The starting design was an antibody Fv directed at a bacterial DUF2442 domain-containing protein. All structures and binding effects described here were predicted by computation, and none was measured.

Target sequence: MGILALSADERVRDVRVSEDTLMVDLMDGRTISVPLVWYPRLFGGTAKQRSNWKVCAAGYGIHWPDLDEDLSTEGLLRGAPAPARSARRLTIRSRQRRKAR

Starting design: VH: QVQLVQSGAEVKKPGSSVKVSCKASGGTFSYRTFSWVRQAPGQGLEYLGWIFANDGITKYNEKFKGRVTITADKSTSTAYMELSSLRSEDTAVYYCARPGSSSDGDSGPFRYWGQGTMVTVSS VL: DVVMTQSPLSLPVTLGQPASISCRSSQSLLLGNGNSALYWFQQRPGQSPRRLIYKASNRASGVPDRFSGSGSGTDFTLKISRVEAEDVGVYYCMQDLDFPFTFGQGTKLEIK

The predicted pose of the binder on its target:
């Protein structure tokens, strides 16, 4: 019987990056969608740089060579944005919403 | 360019713990993964696990059954590996390593290695 | 765990002659994009390992072109076209398809 249907598999199946969203499909059929602004190196990259991703860490990670960024699927599932507040400064349009870079 | 510098050799008694450090320079620490590998004298290479410095997520080789802990300190650009309940079989050189950072395709695992830290476990 | 098997384990070679090292995996290392999750490392005496080949056939930066990798799936080969004195050491294959990452036993290359 379909034993794979009964267990999680957090390995990456596919990645899609838009101007505002990072979407990651997992091998178990789940899709994670997170705000791109949580990952300032991705957000500050060009569309070409964002699209140039590679699976790493035996499927449990995503690497962007042009941006030198590694994200784990477990971290994405936990909602663990990039650590530096300075990275959020790139997203602020007004003083009230801006975070210093 | 990227350099990984590890802490010095250690001599430990069975049942104790050891914590090895790996300080990174010449690259981006906070956004990368770091791995630990060991090599017993005259033996091959054995993988211990990784950490994603960005979010602190780790994965460990089950062979060590919870004896290994990998951590990262972004403020000092330093990764650590702690091995507890030491046995004589844990006598080895311990290496840290990280993947490549170049967009030229040299981005796979274990591009950069530390110099190694000898840990000797003896009574 | 994926088992990586190297042969030979000991490889004496005359300077200037070719050398060939085989690596076999217990399961296919072929990825969806056509690459194989296979790497070769060199460890000179007293030194840390150095990555030679990534994704089965790509030379890492700074690796001389006398080193080449080939193979796909389960069978892989590292070749040295003309062995030099500095090539003495132990050579390891490794897979990163599945966790934990695993290495072959090593092939000790020596000059006869």
């Amino acid at each position: 019987m379909g034993i794979l249907a009964l267990s999680a598999d957090e390995r990456v199946r596919d990645v899609r990056v838009s101007e505002d969203t990072l979407m990651v499909d997992l091998m178990d059929g789940r899709t994670i969608s997170v705000p791109l602004v949580w990952y300032p190196r991705l957000f500050g990259g060009t569309a070409k740089q964002r699209s140039n991703w590679k699976v790493c860490a035996a499927g449990y990670g995503i690497h962007w060579p042009d941006l030198d960024e590694d994200l784990s699927t477990e971290g994405l599932l936990r909602g663990a944005p990039a650590p530096a507040r300075s990275a959020r400064r790139l997203t602020i349009r007004s003083r009230q919403r801006r975070k210093a870079r | 360019q990227v350099q990984l510098v590890q802490s010095g050799a250690e001599v430990k008694k069975p049942g104790s713990s050891v914590k090895v450090s790996c300080k990174a320079s010449g690259g981006t620490f906070s956004y990368r993964t770091f791995s630990w590998v060991r090599q017993a004298p005259g033996q091959g290479l054995e993988y211990l696990g990784w950490i994603f410095a960005n979010d602190g997520i780790t994965k460990y080789n089950e062979k060590f059954k919870g004896r290994v802990t990998i951590t990262a300190d972004k403020s000092t650009s330093t990764a650590y590996m702690e091995l507890s309940s030491l046995r004589s079989e844990d006598t080895a050189v311990y290496y840290c390593a990280r993947p490549g950072s170049s967009s030229d395709g040299d981005s796979g695992p274990f591009r950069y290695w530390g110099q190694g830290t000898m840990v000797t476990v003896s009574s | 765990d994926v088992v990586m098997t190297q042969s030979p384990l000991s490889l004496p070679v005359t300077l200037g002659q070719p050398a060939s090292i085989s690596c076999r995996s217990s399961q296919s290392l072929l990825l969806g994009n056509g690459n194989s999750a296979l790497y070769w490392f060199q460890q000179r005496p007293g030194q840390s390992p150095r990555r030679l080949i990534y994704k089965a056939s790509n030379r890492a930066s700074g690796v001389p072109d006398r080193f080449s990798g080939s193979g796909s799936g389960t069978d892989f080969t590292l070749k040295i076209s003309r062995v030099e004195a500095e090539d003495v050491g132990v050579y390891y294959c490794m897979q990163d398809l599945d966790f934990p990452f695993t290495f072959g036993q090593g092939t000790k290359l020596e000059i006869k």

Binder residues carry H: or L: for the heavy or light chain and are numbered sequentially along each. Target residues have no prefix.

The heavy chain made most of the interface. CDR-H1 lay against an acidic target strand, where H:Tyr31 paired backbone to backbone with Asp70, H:Arg32 formed salt bridges to Asp68 and Asp70, and H:Thr28 and H:Thr33 added hydrogen bonds. In CDR-H2, H:Trp50 rested on Ala57 and Tyr60, while H:Phe52 covered Ala57, Gly61 and the stretch from Asp70 to Ser72. The light chain contributed L:Phe101, against Ala57.

## Design 1: H:Tyr31, H:Phe52 and H:Asp55

With aspartate in place of H:Tyr31, tryptophan in place of H:Phe52 and alanine in place of H:Asp55, the design was far less likely to bind than the starting parent, by the model. No reliable pose emerged. In the parent, the tyrosine had lain against Arg41 and Glu69, the phenylalanine had spanned two strands, and H:Asp55 had hydrogen-bonded to Ser72. Disturbing any of these could have been responsible.

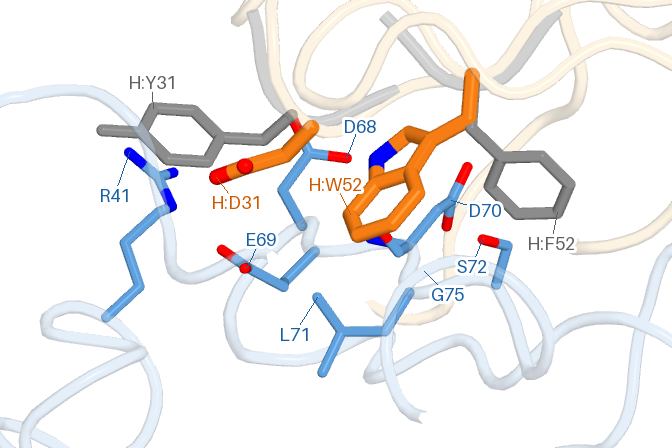
Tryptophan in place of H:Phe52 and aspartate in place of H:Tyr31, overlaid on the parent's pose, with old side chains gray, new ones orange and target residues, including Arg41 and Asp68 to Ser72, blue. In every panel, a dashed line is a polar contact in that particular model; the text goes by what most predictions agree on, which may be fewer bonds.

## Design 2: H:Gly100

Histidine in place of H:Gly100, in CDR-H3, made predicted binding much less likely. The glycine had only grazed His63, and the variant could not be placed with confidence. The loop may have needed glycine's flexibility, or lacked room for a ring.

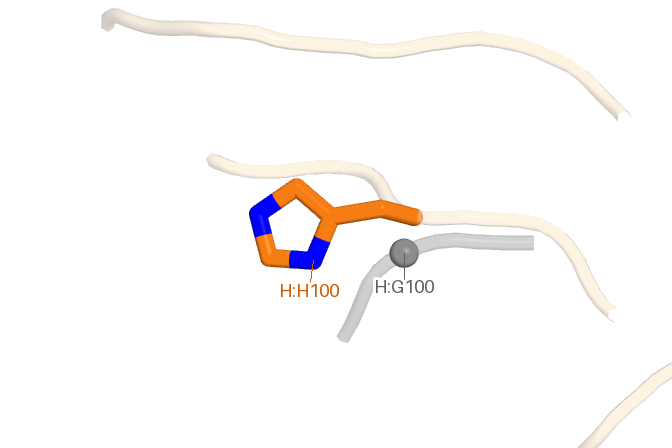
Histidine in place of H:Gly100, with no target residue near enough to draw.

## Design 3: H:Lys59 and L:Phe101

Isoleucine in place of H:Lys59 and valine in place of L:Phe101 sharply lowered the modelled chance of binding. The old residues, in CDR-H2 and CDR-L3, had leaned on Tyr60 and Ala57 respectively. Shorter, branched side chains may have failed to reach them, though there was no dependable pose to confirm this.

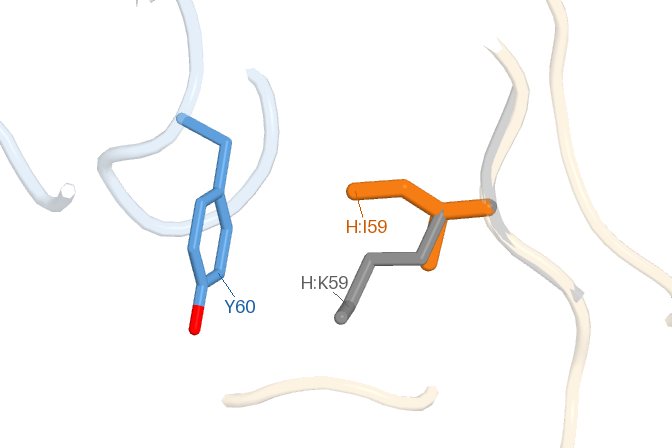
Isoleucine in place of H:Lys59, overlaid on the parent's pose beside Tyr60.

## Design 4: H:Lys59

Phenylalanine in place of H:Lys59 left the design far less likely to bind, by the model. An aromatic ring can stack on a tyrosine, but here the lysine's contact with Tyr60 gave way to an uncertain pose. The lysine's flexibility or positive charge may have mattered more than added hydrophobic surface.

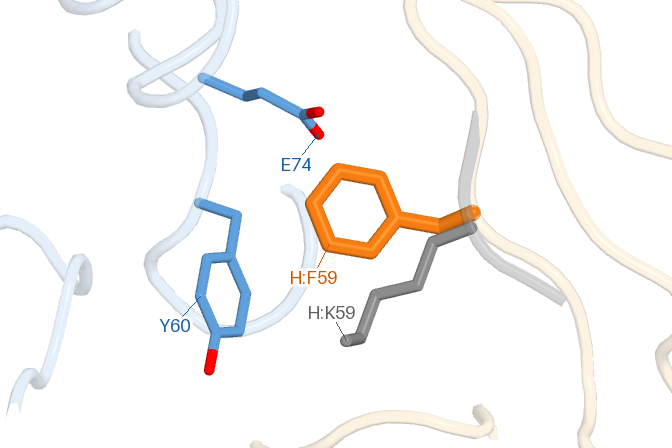
Phenylalanine in place of H:Lys59, with Tyr60 and Glu74.

## Design 5: H:Thr28 and H:Arg32

Asparagine in place of H:Thr28 came with lysine in place of H:Arg32, and the model judged binding much less likely. The threonine had hydrogen-bonded to Asp68, while the arginine had bonded to His63 and bridged Asp68 and Asp70. Lysine kept the charge but lacked the broad guanidinium group that can serve several partners. That was a plausible cause, but the pose was unresolved and neither edit was tried alone.

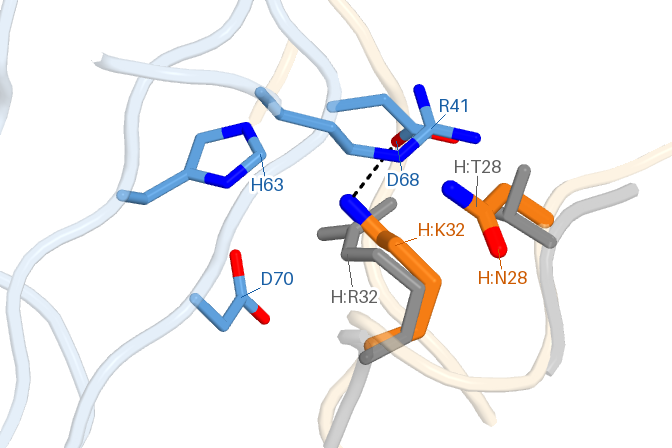
Lysine in place of H:Arg32 and asparagine in place of H:Thr28, with Arg41, His63, Asp68 and Asp70.

## Design 6: H:Ser103 and L:Leu97

With tyrosine in place of H:Ser103 and aspartate in place of L:Leu97, the predicted likelihood of binding fell steeply. The CDR-H3 serine had made no lasting contact, and the CDR-L3 leucine had only brushed Ala58. These sparse contacts did not explain why the variant lacked a convincing pose.

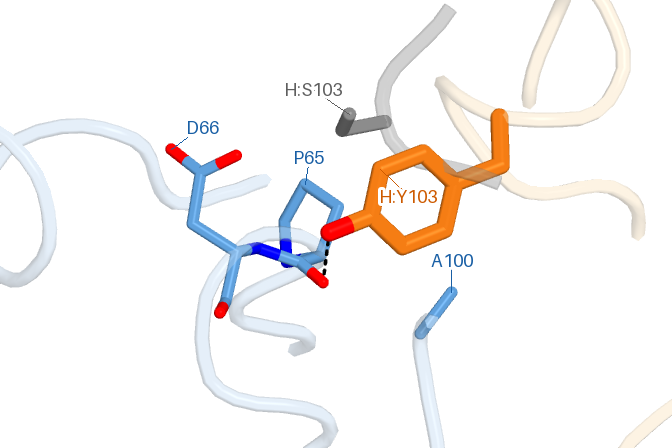
Tyrosine in place of H:Ser103, with Pro65, Asp66 and Ala100.

## Design 7: H:Asp55 and H:Ile57

Glutamate in place of H:Asp55 and valine in place of H:Ile57, both in CDR-H2, made the design far more likely to bind, by the model. The glutamate kept the hydrogen bond to Ser72, added one to its backbone, and settled against Leu71 and Ser72. Its extra methylene probably gave it a better reach to this strand. The smaller valine still met Ser72 and Glu74 but gave up Gly75 and Arg78, and H:Asn54 lost its bond to Glu69. Both edits were carried forward in the new parent.

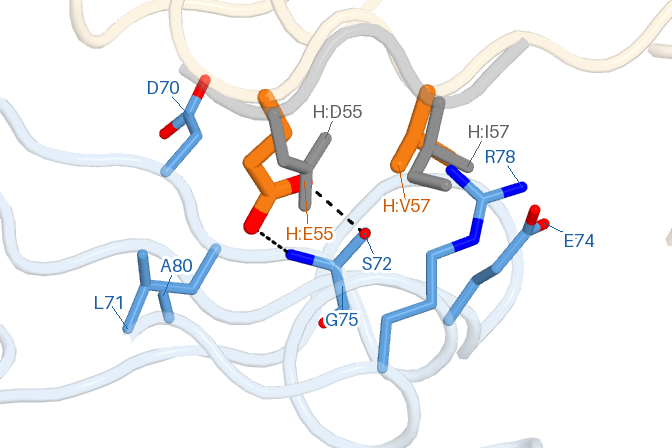
Valine in place of H:Ile57 and glutamate in place of H:Asp55, with Leu71, Ser72, Glu74, Gly75 and Arg78.

## Design 8: H:Phe52 and H:Val57

Histidine in place of H:Phe52, with isoleucine in place of H:Val57, made modelled binding far less likely. No trustworthy pose remained. Isoleucine had been accommodated in the starting design, so suspicion fell on the histidine, a smaller, more polar ring where phenylalanine had covered Ala57, Gly61 and Leu71.

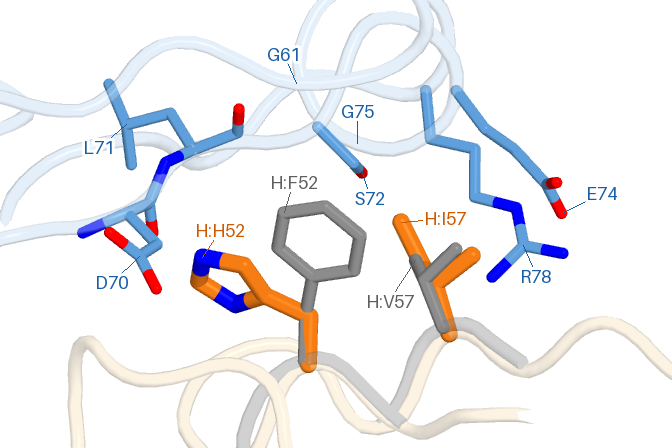
Histidine in place of H:Phe52 and isoleucine in place of H:Val57, overlaid on the parent's pose near Gly61, Asp70 to Ser72 and Glu74.

## Design 9: H:Thr33

Asparagine in place of H:Thr33 greatly reduced the computed chance of binding. Like the threonine, it hydrogen-bonded to Asp70 through both backbone and side chain, so the contacts did not account for the drop. Threonine's compact, branched shape may have suited CDR-H1 better.

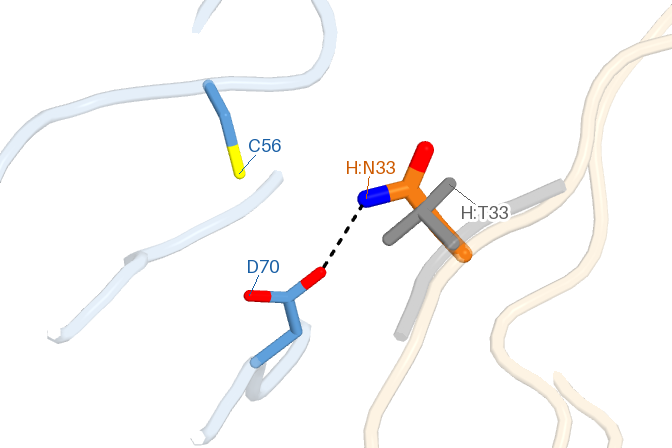
Asparagine in place of H:Thr33, with Cys56 and Asp70.

## Design 10: H:Ala53, H:Ser107 and L:Phe101

This design had isoleucine in place of H:Ala53, aspartate in place of H:Ser107 and methionine in place of L:Phe101, and the model found it more likely to bind. In CDR-H3, the aspartate retained the serine's contact with His63 and gained a salt bridge to Lys54. The methionine lay on Ala57 and Ala58, as the parent's phenylalanine had, and H:Ile53, like the alanine, had no steady partner.

Elsewhere, Arg11 gained a hydrogen bond from the L:Leu97 backbone and a salt bridge with L:Asp98. The new charge pairs offered a reasonable explanation, though no single edit could be credited. All three passed into the new parent.

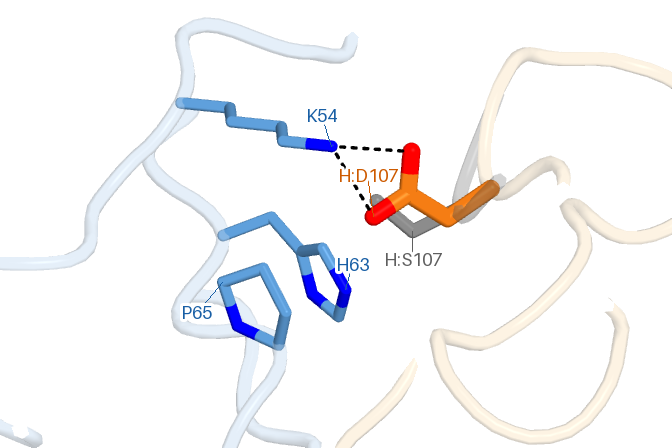
Aspartate in place of H:Ser107, with Lys54, His63 and Pro65.

## Design 11: H:Lys59

With asparagine in place of H:Lys59, binding was predicted to be far less likely. The shorter side chain no longer reached Tyr60. The H:Thr33 side-chain bond to Asp70 and the L:Asp98 salt bridge to Arg11 also disappeared, and new packing at His63 and Ala58 did not compensate. Alongside the isoleucine and phenylalanine designs, this suggested a need for lysine's long, flexible chain, its charge, or both.

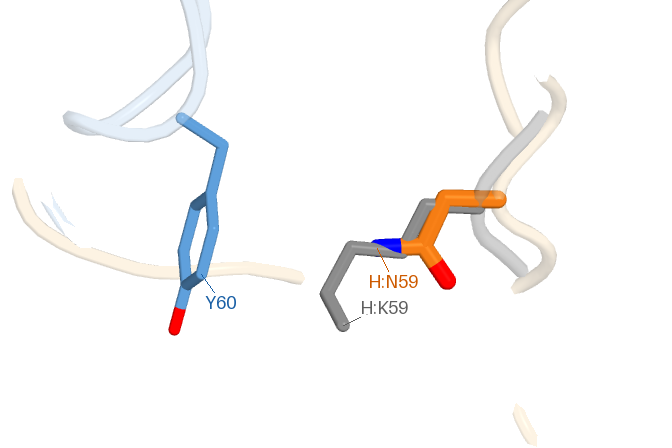
Asparagine in place of H:Lys59, with Tyr60.

## Design 12: L:Asp96 and L:Asp98

Phenylalanine in place of both L:Asp96 and L:Asp98 gave a design much less likely to bind, by the model. L:Phe96 gained packing on Ala57 and Ala58, while L:Met101 lost its contact with Ala57. L:Phe98 scarcely met Arg11, forfeiting the aspartate's salt bridge there and its hydrogen bond to Tyr60. Hydrophobic bulk in CDR-L3 appeared to be a poor exchange for those polar contacts.

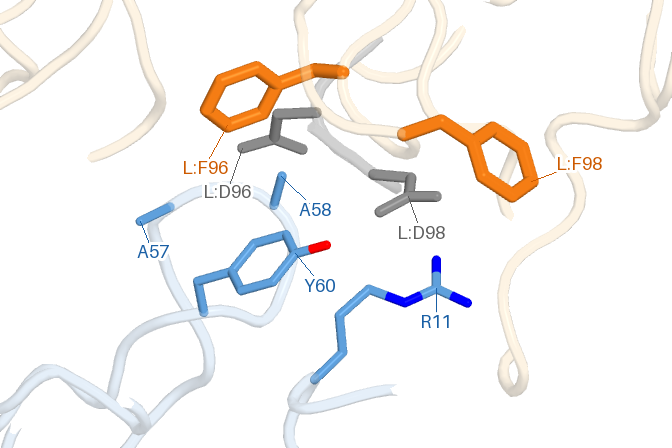
Phenylalanine in place of L:Asp96 and L:Asp98, with Arg11, Ala57, Ala58 and Tyr60.

## Design 13: H:Thr28, H:Tyr31 and H:Phe52

Isoleucine in place of H:Thr28, threonine in place of H:Tyr31 and arginine in place of H:Phe52 cut the predicted likelihood of binding severely. The complex could not be modelled reliably. The edits removed the hydroxyl suited to Asp68 and the ring lying on Arg41 and Glu69, and put a charge at the central packing site. Each could have contributed.

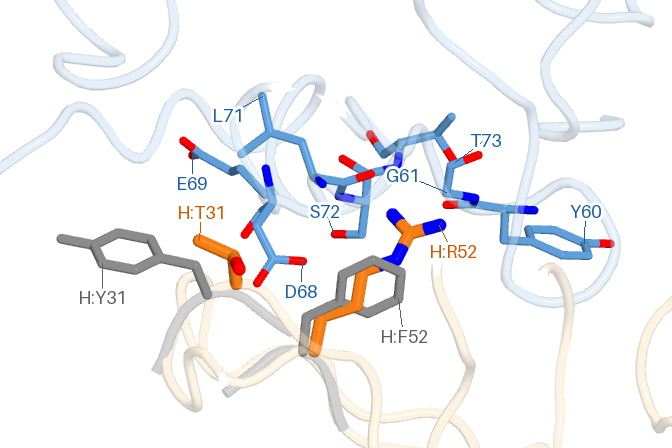
Arginine in place of H:Phe52 and threonine in place of H:Tyr31, overlaid on the parent's pose near Tyr60, Gly61, Glu69, Leu71 and Ser72.

## Design 14: H:Phe34

Leucine in place of H:Phe34 made the design more likely to bind, by the model, and it became the parent. Neither residue held a steady target contact, and neighbouring H:Thr33 lost its side-chain bond to Asp70, so the contacts left the gain unexplained. A change in packing beneath CDR-H1 was one possibility.

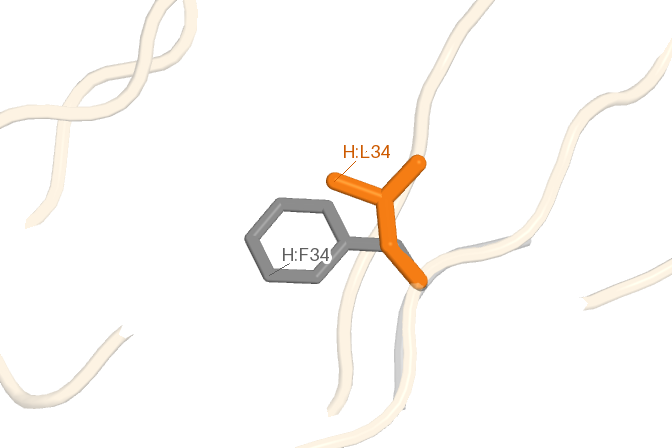
Leucine in place of H:Phe34, with no target residue near enough to draw.

## Design 15: L:Asp96

With valine in place of L:Asp96, modelled binding became less likely. In this parent the aspartate had hydrogen-bonded to the Ala58 backbone, which valine's side chain could not do. L:Leu97 also lost its bond to Arg11, and L:Asp98 its packing on Arg11 and bond to Tyr60. The aspartate may therefore have helped position CDR-L3.

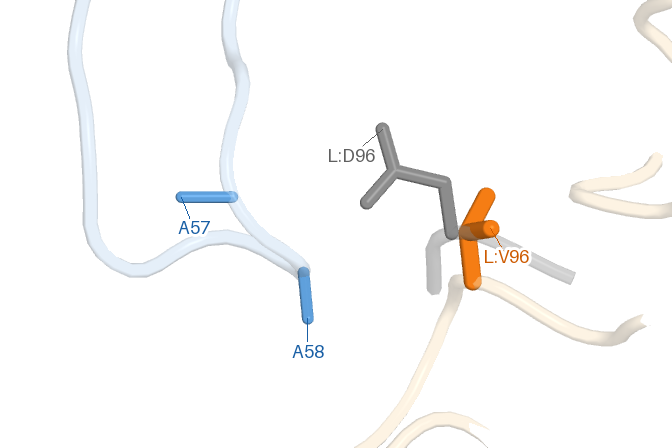
Valine in place of L:Asp96, with Ala57 and Ala58.

## Design 16: H:Asp107 and L:Met101

Valine in place of H:Asp107 and tryptophan in place of L:Met101 lowered the predicted chance of binding. The valine lost the Lys54 salt bridge and merely skimmed His63, while the tryptophan kept Ala57 but not Ala58. CDR-L3 also shed hydrogen bonds to Ala58 and Arg11. The missing charge, the larger ring or both could have been at fault.

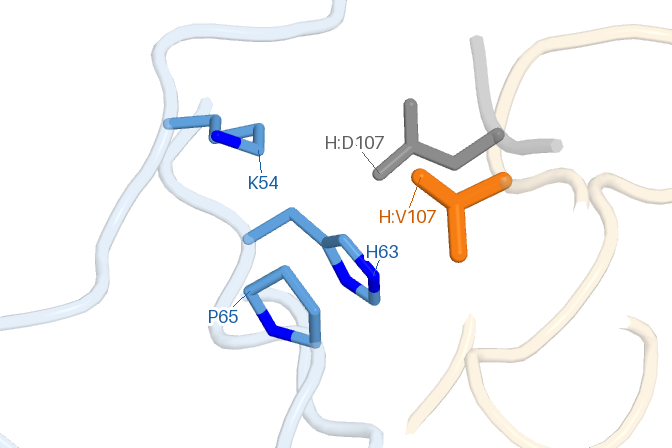
Valine in place of H:Asp107, with Lys54, His63 and Pro65.

## Design 17: H:Glu55

Aspartate in place of H:Glu55 restored the starting residue and left the design far less likely to bind, by the model. The hydrogen bonds to Ser72 survived, but this residue's packing on Leu71 and Ser72 did not, and L:Met101 lost Ala58. Regained bonds from H:Thr33 to Asp70 and H:Asn54 to Glu69 did not make up the difference. With charge unchanged, the result pointed to glutamate's length, and supported its part in the gain of design 7.

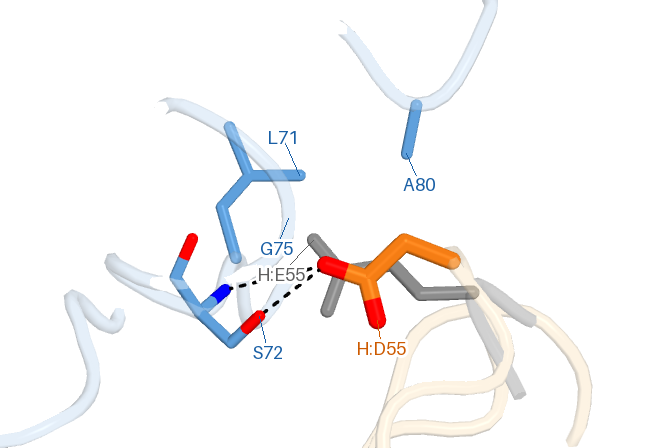
Aspartate in place of H:Glu55, with Leu71, Ser72, Gly75 and Ala80.

## What the predictions favored

Design 14 was the best overall, and far more likely to bind than the start, by the model. It carried H:Glu55 and H:Val57 from design 7, H:Ile53, H:Asp107 and L:Met101 from design 10, and its own H:Leu34.

Final design: VH: QVQLVQSGAEVKKPGSSVKVSCKASGGTFSYRTLSWVRQAPGQGLEYLGWIFINEGVTKYNEKFKGRVTITADKSTSTAYMELSSLRSEDTAVYYCARPGSSSDGDDGPFRYWGQGTMVTVSS VL: DVVMTQSPLSLPVTLGQPASISCRSSQSLLLGNGNSALYWFQQRPGQSPRRLIYKASNRASGVPDRFSGSGSGTDFTLKISRVEAEDVGVYYCMQDLDFPMTFGQGTKLEIK

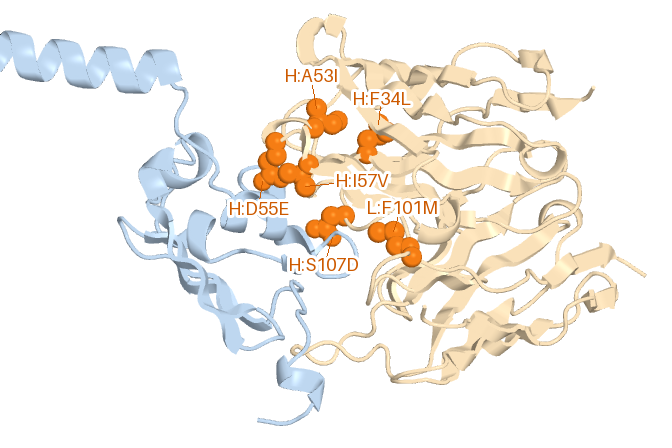
The whole final complex, with the target pale blue, the binder pale orange and side chains that differ from the start as orange spheres.

The predictions favored a binder that met the acidic Asp68 to Asp70 strand with backbone pairing at H:Tyr31, arginine at H:32 and small hydroxyl side chains at H:28 and H:33. Beside these, H:Trp50 and H:Phe52 supplied aromatic cover around Ala57, lysine at H:59 reached Tyr60, and glutamate at H:55 reached Leu71 and Ser72. Around that core, the preferred design set aspartates at H:107, L:98 and L:96 against Lys54, Arg11 and the Ala58 backbone respectively, with flexible methionine at L:101 over Ala57 and Ala58.

Single edits directly supported H:Thr33, H:Leu34, H:Glu55, H:Lys59, H:Gly100 and L:Asp96, whereas the other preferences rested on contacts or combined edits. The predictions argued against replacing the central aromatics, trading interface charges for hydrophobic groups, or adding bulk at H:Gly100. They also disfavored asparagine at H:33 and aspartate at H:55, which kept their hydrogen bonds yet fared far worse, suggesting that this target needed side chains matched in length and shape as well as polarity.